Engineer: The target is ACR, COG1399, from Prevotellaceae.

Target sequence: MRDLKPFKIDLKALTDQVATYEFKLDDAYFEAIEAPDIQKGNLSVALSIRRIAGSFELSFHIQGFVIVTCDLCLDEMQQPIDTENKLMAKFGEEYSDDDDLIVVPEREGVLDISWFIYEFIDLSVPIKHVHAPGKCNAEMTKKLQELSATRSSLEDGEEAVNPRWAGLEKLKTIIKD

Starting binder: SLEMRMRYLRLYERVGREAAERGLEGRWEALRRELERLMEEAERAEGEPSDEFYKKLMKRLLRFMFAIPQ

In silico complex, binder last:
């Protein structure tokens, strides 16, 4: 079901001052791009491309949700996404994607936006994400509370360790090495 | 934040693995060295890197993955 071909925009073939596109993203999209982190979701993308003095302004509006891990209970949760992003594209000799100015080889004239969409989604996920109050997985919460209590009894009881924080400590040591 | 650092590291490891599988270790090594240099400069200047800084590095990693031949 997921062919990334619709995300390949032929900029040379655009005839109107403004072209509009709509995309629906589901798990197959994330599978097709071999997404490095976010693997599931359901989103709509509205793209408008406006021609400006030999360049193109691409305006994205991405709405829906993705599946991430709750920072409290570590079970899956739906993370709402509502983000707007812009790119500028122009023709040139060699492809370049430095920052938000994309140079597309004029010989080809095609811009693949599939990965930019993933980038916008990934970078829009809030730094911390948790279930709504009372919606955490009770079994997972209980298990994590048991692990936290055990670590607190081995350390100082006043400085209870968040299970996610304990995992971060291991990663911090890996980075510094 | 620690959360952003963890997200950056997961992506960093994934990109390195993909580069090795595709035979792009030389290009990955160049990016990896630049990312480490930027990290050292940020830590020297500010101590704890900001979340915006991590997002900039993650953007570099994502753009590298996009360039890997399929």

Analyst: All structures and effects on binding here are computed predictions, not measurements.

Engineer: In the first round, would E3Y/R63Y be expected to raise or lower binding? Binder Glu3 touches target Lys128, while binder Arg63 forms salt bridges with target Asp100 and Glu119 and hydrogen bonds to the backbone of Asp97 and Asp99.

Analyst: Lower it sharply, most likely. No reliable pose emerges. Losing a positive charge among those acids is a plausible cause, though the replacements come together.

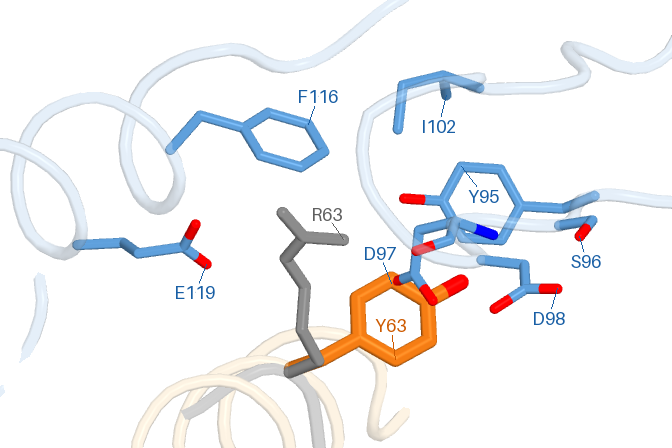
R63Y overlaid on the earlier pose near target Asp97 and Glu119, with the old side chain gray, the new orange and target residues blue. Each close-up shows one of several predicted models, with close polar atoms joined by dashes; the description keeps to bonds found in a majority of the models.

Engineer: Does E3D/R63V, changing the same contacts, give the target a stronger partner than the running best?

Analyst: No, a far weaker one is predicted, with uncertain placement. Aspartate keeps the charge at binder position 3, so suspicion again falls on losing Arg63.

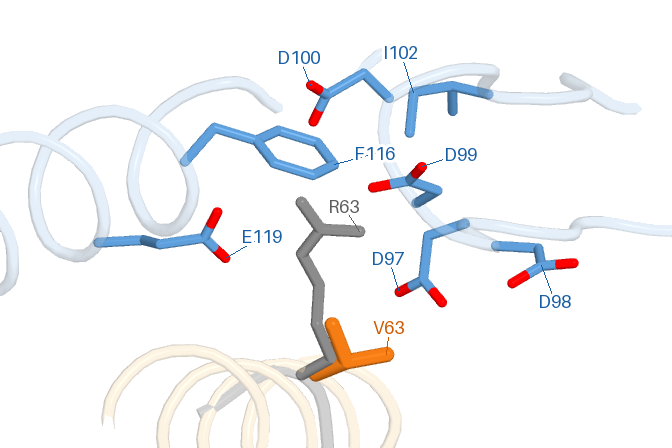
R63V overlaid on the earlier pose, near target Asp100 and Glu119.

Engineer: Comment on whether R7K favours binding. Binder Arg7, in the first helix, pairs with target Asp122, rests against Val125 and hydrogen bonds to both backbones.

Analyst: It disfavours predicted binding. Lysine keeps both Asp122 interactions but loses Val125, suggesting that this pose benefits from arginine's broader, branched tip.

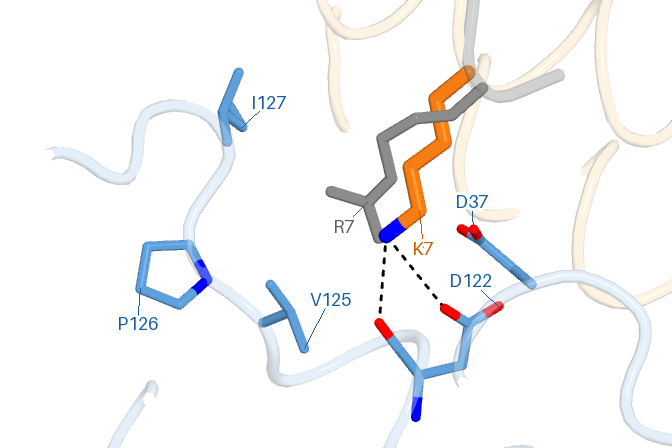
R7K beside target Asp122 and Val125.

Engineer: Would L2A/M65P raise or lower binding? Binder Leu2 touches target Leu168, and binder Met65 meets target Pro36 and Trp115.

Analyst: Lower it greatly, the prediction says. Neither new residue holds a contact, and the binder shifts. Proline may disrupt the third helix, compounding the lost packing.

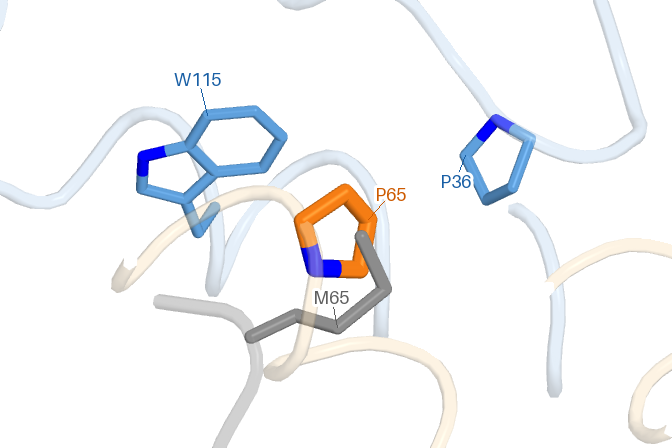
M65P near target Pro36 and Trp115.

Engineer: Does R63E/Q70H make a stronger partner? Binder Arg63 engages the target's acidic loop, while the binder's terminal Gln70 grazes target Glu34.

Analyst: No, a much weaker one is expected, without a dependable pose. Glutamate probably repels the acids that arginine attracts, although histidine's share is unknown.

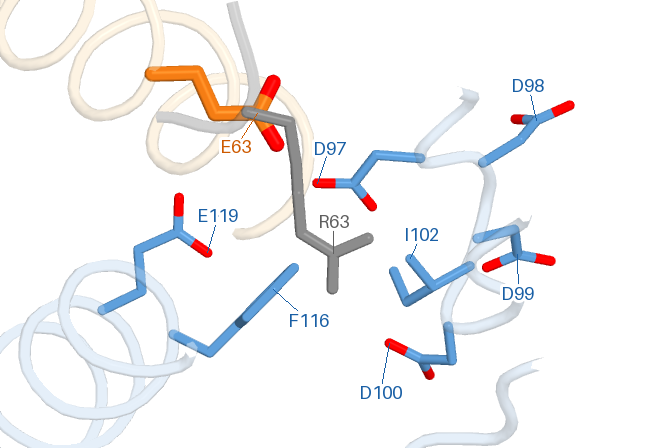
R63E with target Asp97, Asp99, Asp100 and Glu119.

Engineer: Does L2F/D51L favour binding? Binder Leu2 and Asp51 lie against target Leu168 and Ile127, respectively.

Analyst: Predicted binding is about the same, so neither is kept. Binder Leu51 still meets Ile127, while Phe2 finds no lasting contact, suggesting that Leu2's packing is dispensable here.

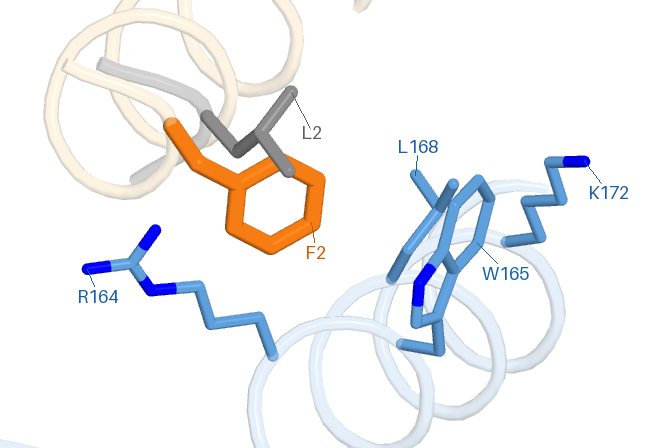
L2F near target Trp165 and Leu168.

Engineer: Which way would R7A/K55A move binding? Binder Arg7 holds target Asp122 and Val125, and binder Lys55 touches target Leu123 and bonds to its backbone.

Analyst: Far down, by prediction, with no trustworthy placement. Alanine side chains cannot supply those hydrogen bonds, which may explain the joint loss.

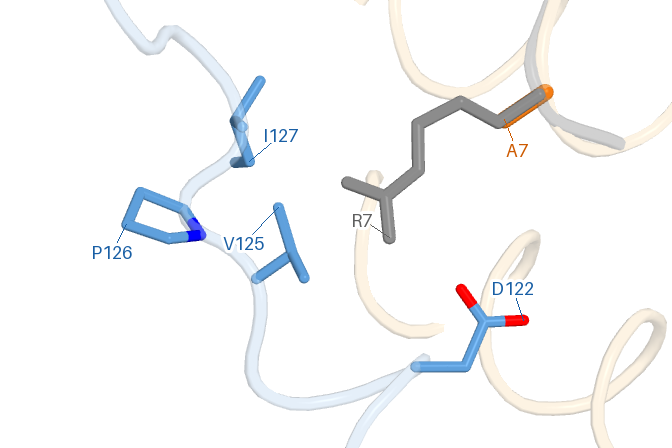
R7A overlaid on the earlier pose, near target Asp122 and Val125.

Engineer: Is L9V/K55I a stronger partner? Binder Leu9 contacts target Leu171, and Lys55 has that bond to target Leu123.

Analyst: No, a weaker one, as modelled. Binder Val9 has no stable contact, Ile55 only brushes Leu123, and in the shifted pose Arg63 leaves target Phe116. Shorter reach and the missing hydrogen bond could both contribute.

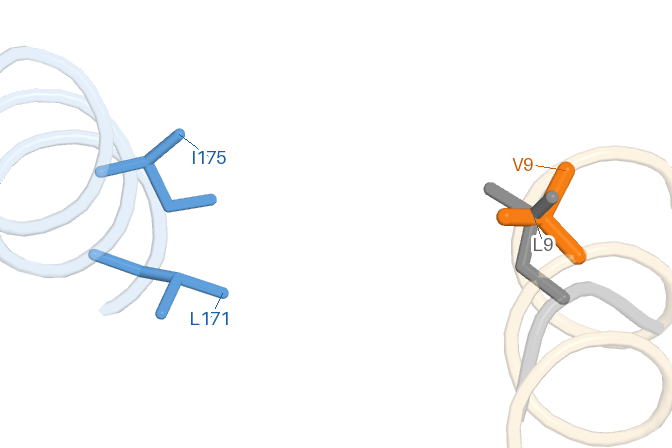
L9V near target Leu171 and Ile175.

Engineer: Comment on R14V/W28F. Binder Arg14 leans on target Pro36, while Trp28, in the binder's second helix, has no regular target contact.

Analyst: It favours predicted binding and becomes the running best. The pose moves, bringing binder Val14 against target Asp37, and binder Glu18 onto Pro36 as Leu11 leaves it. Binder Arg7 trades its backbone bond at target Asp122 for one at Leu123 and gains contact with Ile127. The new seating may fit better, but neither replacement can be credited alone.

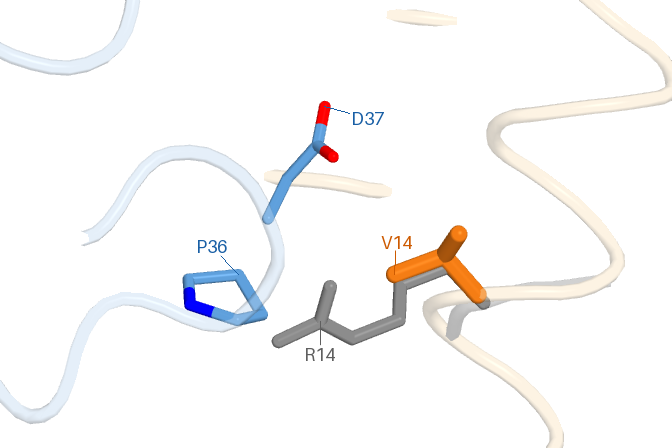
R14V near target Pro36 and Asp37, with the old binder overlaid on the new pose.

Engineer: On this running best, would R7K raise or lower binding? Binder Arg7 now bonds to the backbone of target Leu123 and Val125 and touches Ile127.

Analyst: Raise it, the prediction says, and it is carried forward. Lysine preserves those contacts, and binder Phe66 gains target Tyr118. Unlike the starting pose, this one apparently suits the shorter side chain, so a replacement's value can depend on its surroundings.

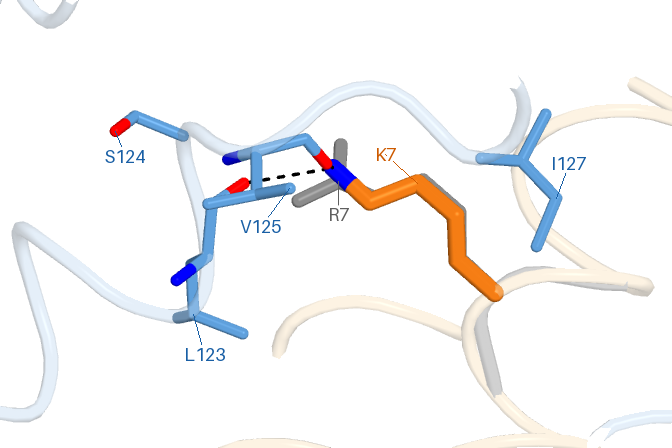
R7K near target Leu123, Val125 and Ile127, with the old binder overlaid on the new pose.

Engineer: Does K59R/F66V give a stronger partner? Binder Lys59 pairs with target Asp99 and Asp100, and binder Phe66 nestles against target Pro36, Trp115 and Tyr118.

Analyst: No, a far weaker one is predicted, in an altered pose. Of those partners, arginine keeps only Asp99 and valine only Trp115. Both reduced charge pairing and lost aromatic packing could matter.

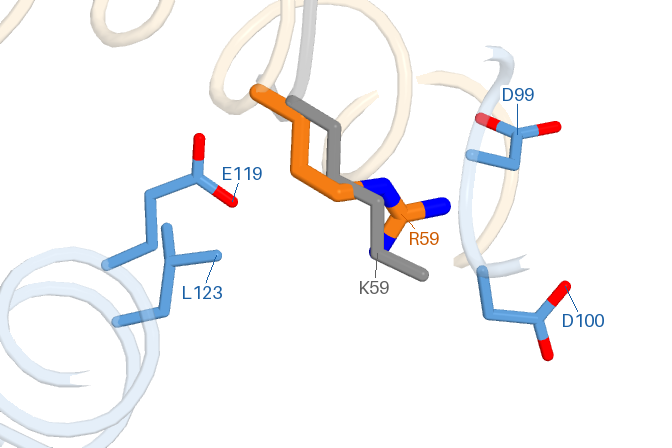
K59R beside target Asp99 and Asp100.

Engineer: Does R5I/R10K favour or disfavour binding? Binder Arg5 has no consistent contact, while Arg10 bridges target Asp37 and Asp122 and touches Ile127.

Analyst: It disfavours computed binding. Binder Ile5 gains target Leu171, but Lys10 merely skims target His129. The pose also shifts, putting binder Glu52 near the like-charged target Asp99. The lost salt bridges probably outweigh the added packing.

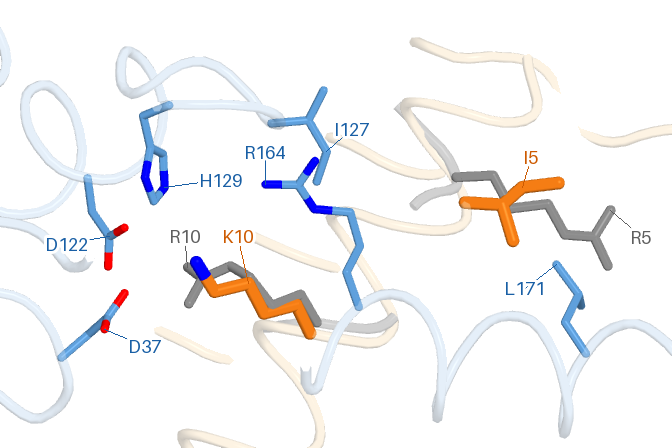
R5I/R10K with target Asp37, Asp122, His129 and Leu171.

Engineer: Would L11N/R63H raise or lower binding? Binder Leu11 lightly contacts target Asp37 and Asp122, while binder Arg63 holds the target's acidic loop, Phe116 and Glu119.

Analyst: A steep drop is expected, and the pose is unresolved. Histidine is shorter and mostly uncharged, so it probably cannot substitute for arginine, though asparagine may also cost something.

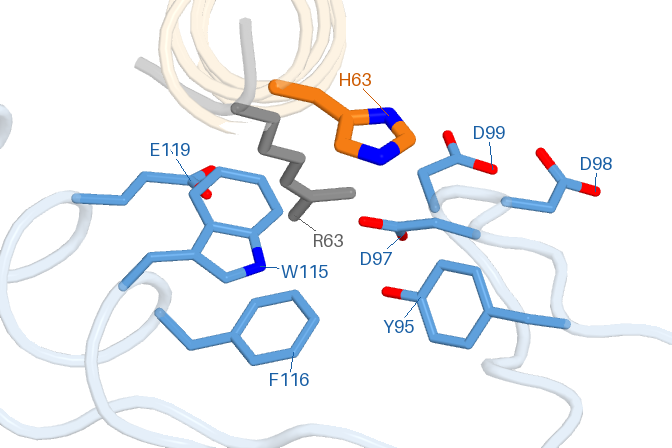
R63H near target Asp97, Phe116 and Glu119.

Engineer: Does I68P make a stronger partner? Ile68, in the binder's tail, has no persistent target contact.

Analyst: No, an equivalent one by prediction, and it is not kept. Proline likewise holds no contact, which fits that result.

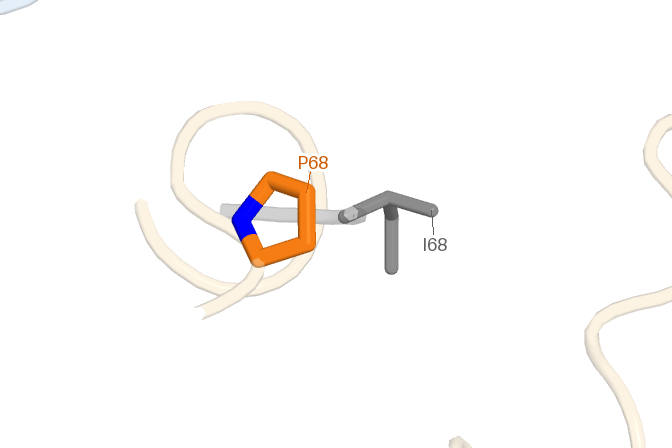
I68P, with no target residue close enough to draw.

Engineer: Comment on F64K/I68P. Like Ile68, binder Phe64 in the third helix lacks a settled target contact.

Analyst: It favours modelled binding, and both join the running best. Binder Pro68 now meets target Trp115, and binder Leu11, Leu62 and Arg63 gain packing on target Asp37, Tyr118 and Asp97, respectively, while some other contacts lapse. Since I68P alone is neutral, Lys64 seems to matter, alone or with proline. It makes no steady contact itself, so the mechanism is unclear.

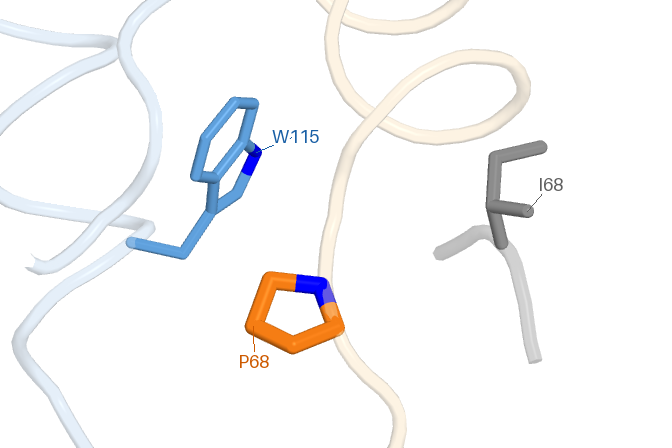
I68P beside target Trp115, with the old binder overlaid on the new pose.

Engineer: Would Q70L raise or lower binding? Binder Gln70 now touches target Tyr95 and Asp112, hydrogen bonding to the latter's backbone.

Analyst: Lower it, as predicted. Leucine retains only Tyr95, and its nonpolar side chain cannot hydrogen bond, which likely explains the loss.

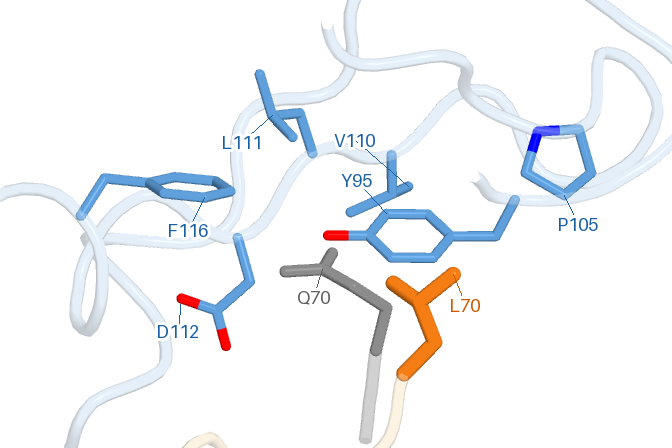
Q70L near target Tyr95 and Asp112.

Engineer: Is L62A/F66I a stronger partner? Binder Leu62 sits against target Tyr118, Glu119 and Asp122, and binder Phe66 against target Pro36 and Trp115.

Analyst: No, a much weaker one is computed. Isoleucine keeps both partners, but alanine only grazes Trp115. The binder moves, and its Arg10 loses its salt bridges. Bulk on this helix face may help seat the whole interface.

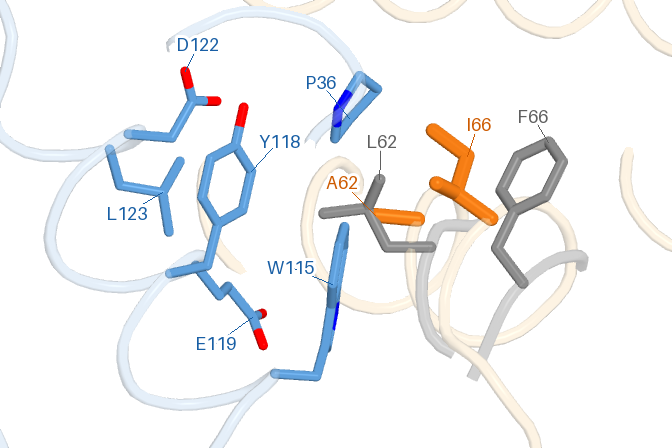
L62A/F66I with target Pro36, Trp115 and Tyr118.

Engineer: Does M6L/K59R favour or disfavour binding? Binder Met6 touches target Ile127 and Trp165, and binder Lys59 pairs with target Asp99 and Asp100.

Analyst: It is predicted to do neither, so the running best stands. Leucine keeps Ile127 and exchanges Trp165 for target Leu171, while arginine makes only glancing contacts. Either those salt bridges are dispensable or leucine compensates, leaving F66V the likelier cause of the K59R/F66V loss.

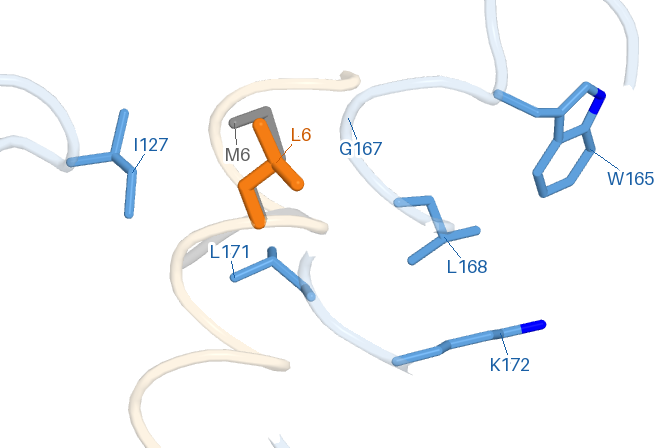
M6L near target Ile127, Trp165 and Leu171.

Engineer: Which design is best overall?

Analyst: The one carrying R7K/R14V/W28F/F64K/I68P, predicted to bind far better than the start, with a confidently modelled interface.

Final binder: SLEMRMKYLRLYEVVGREAAERGLEGRFEALRRELERLMEEAERAEGEPSDEFYKKLMKRLLRKMFAPPQ

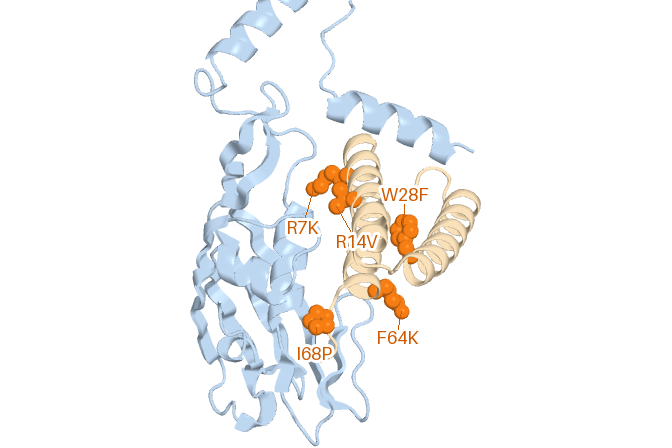
The whole final complex, with the target pale blue, the binder pale orange and side chains differing from the start as orange spheres.

Engineer: What does this target want from a binder?

Analyst: The predictions favour arginine at binder position 63, facing the target's acidic loop and Glu119, and at position 10, bridging target Asp37 and Asp122. They favour hydrophobic bulk at binder Leu62 and Phe66, against target Tyr118, Trp115 and Pro36. These preferences are inferred from paired replacements.

Single replacements support glutamine at binder position 70, bonding to target Asp112, and a backbone hydrogen bond donor at position 7 that suits the pose, lysine in the final one. Binder Val14 with Phe28, and Lys64 with Pro68, are favoured as pairs. The predictions argue against neutral or acidic residues at binder position 63, shrinking the hydrophobic anchors, and proline at position 65 within the helix.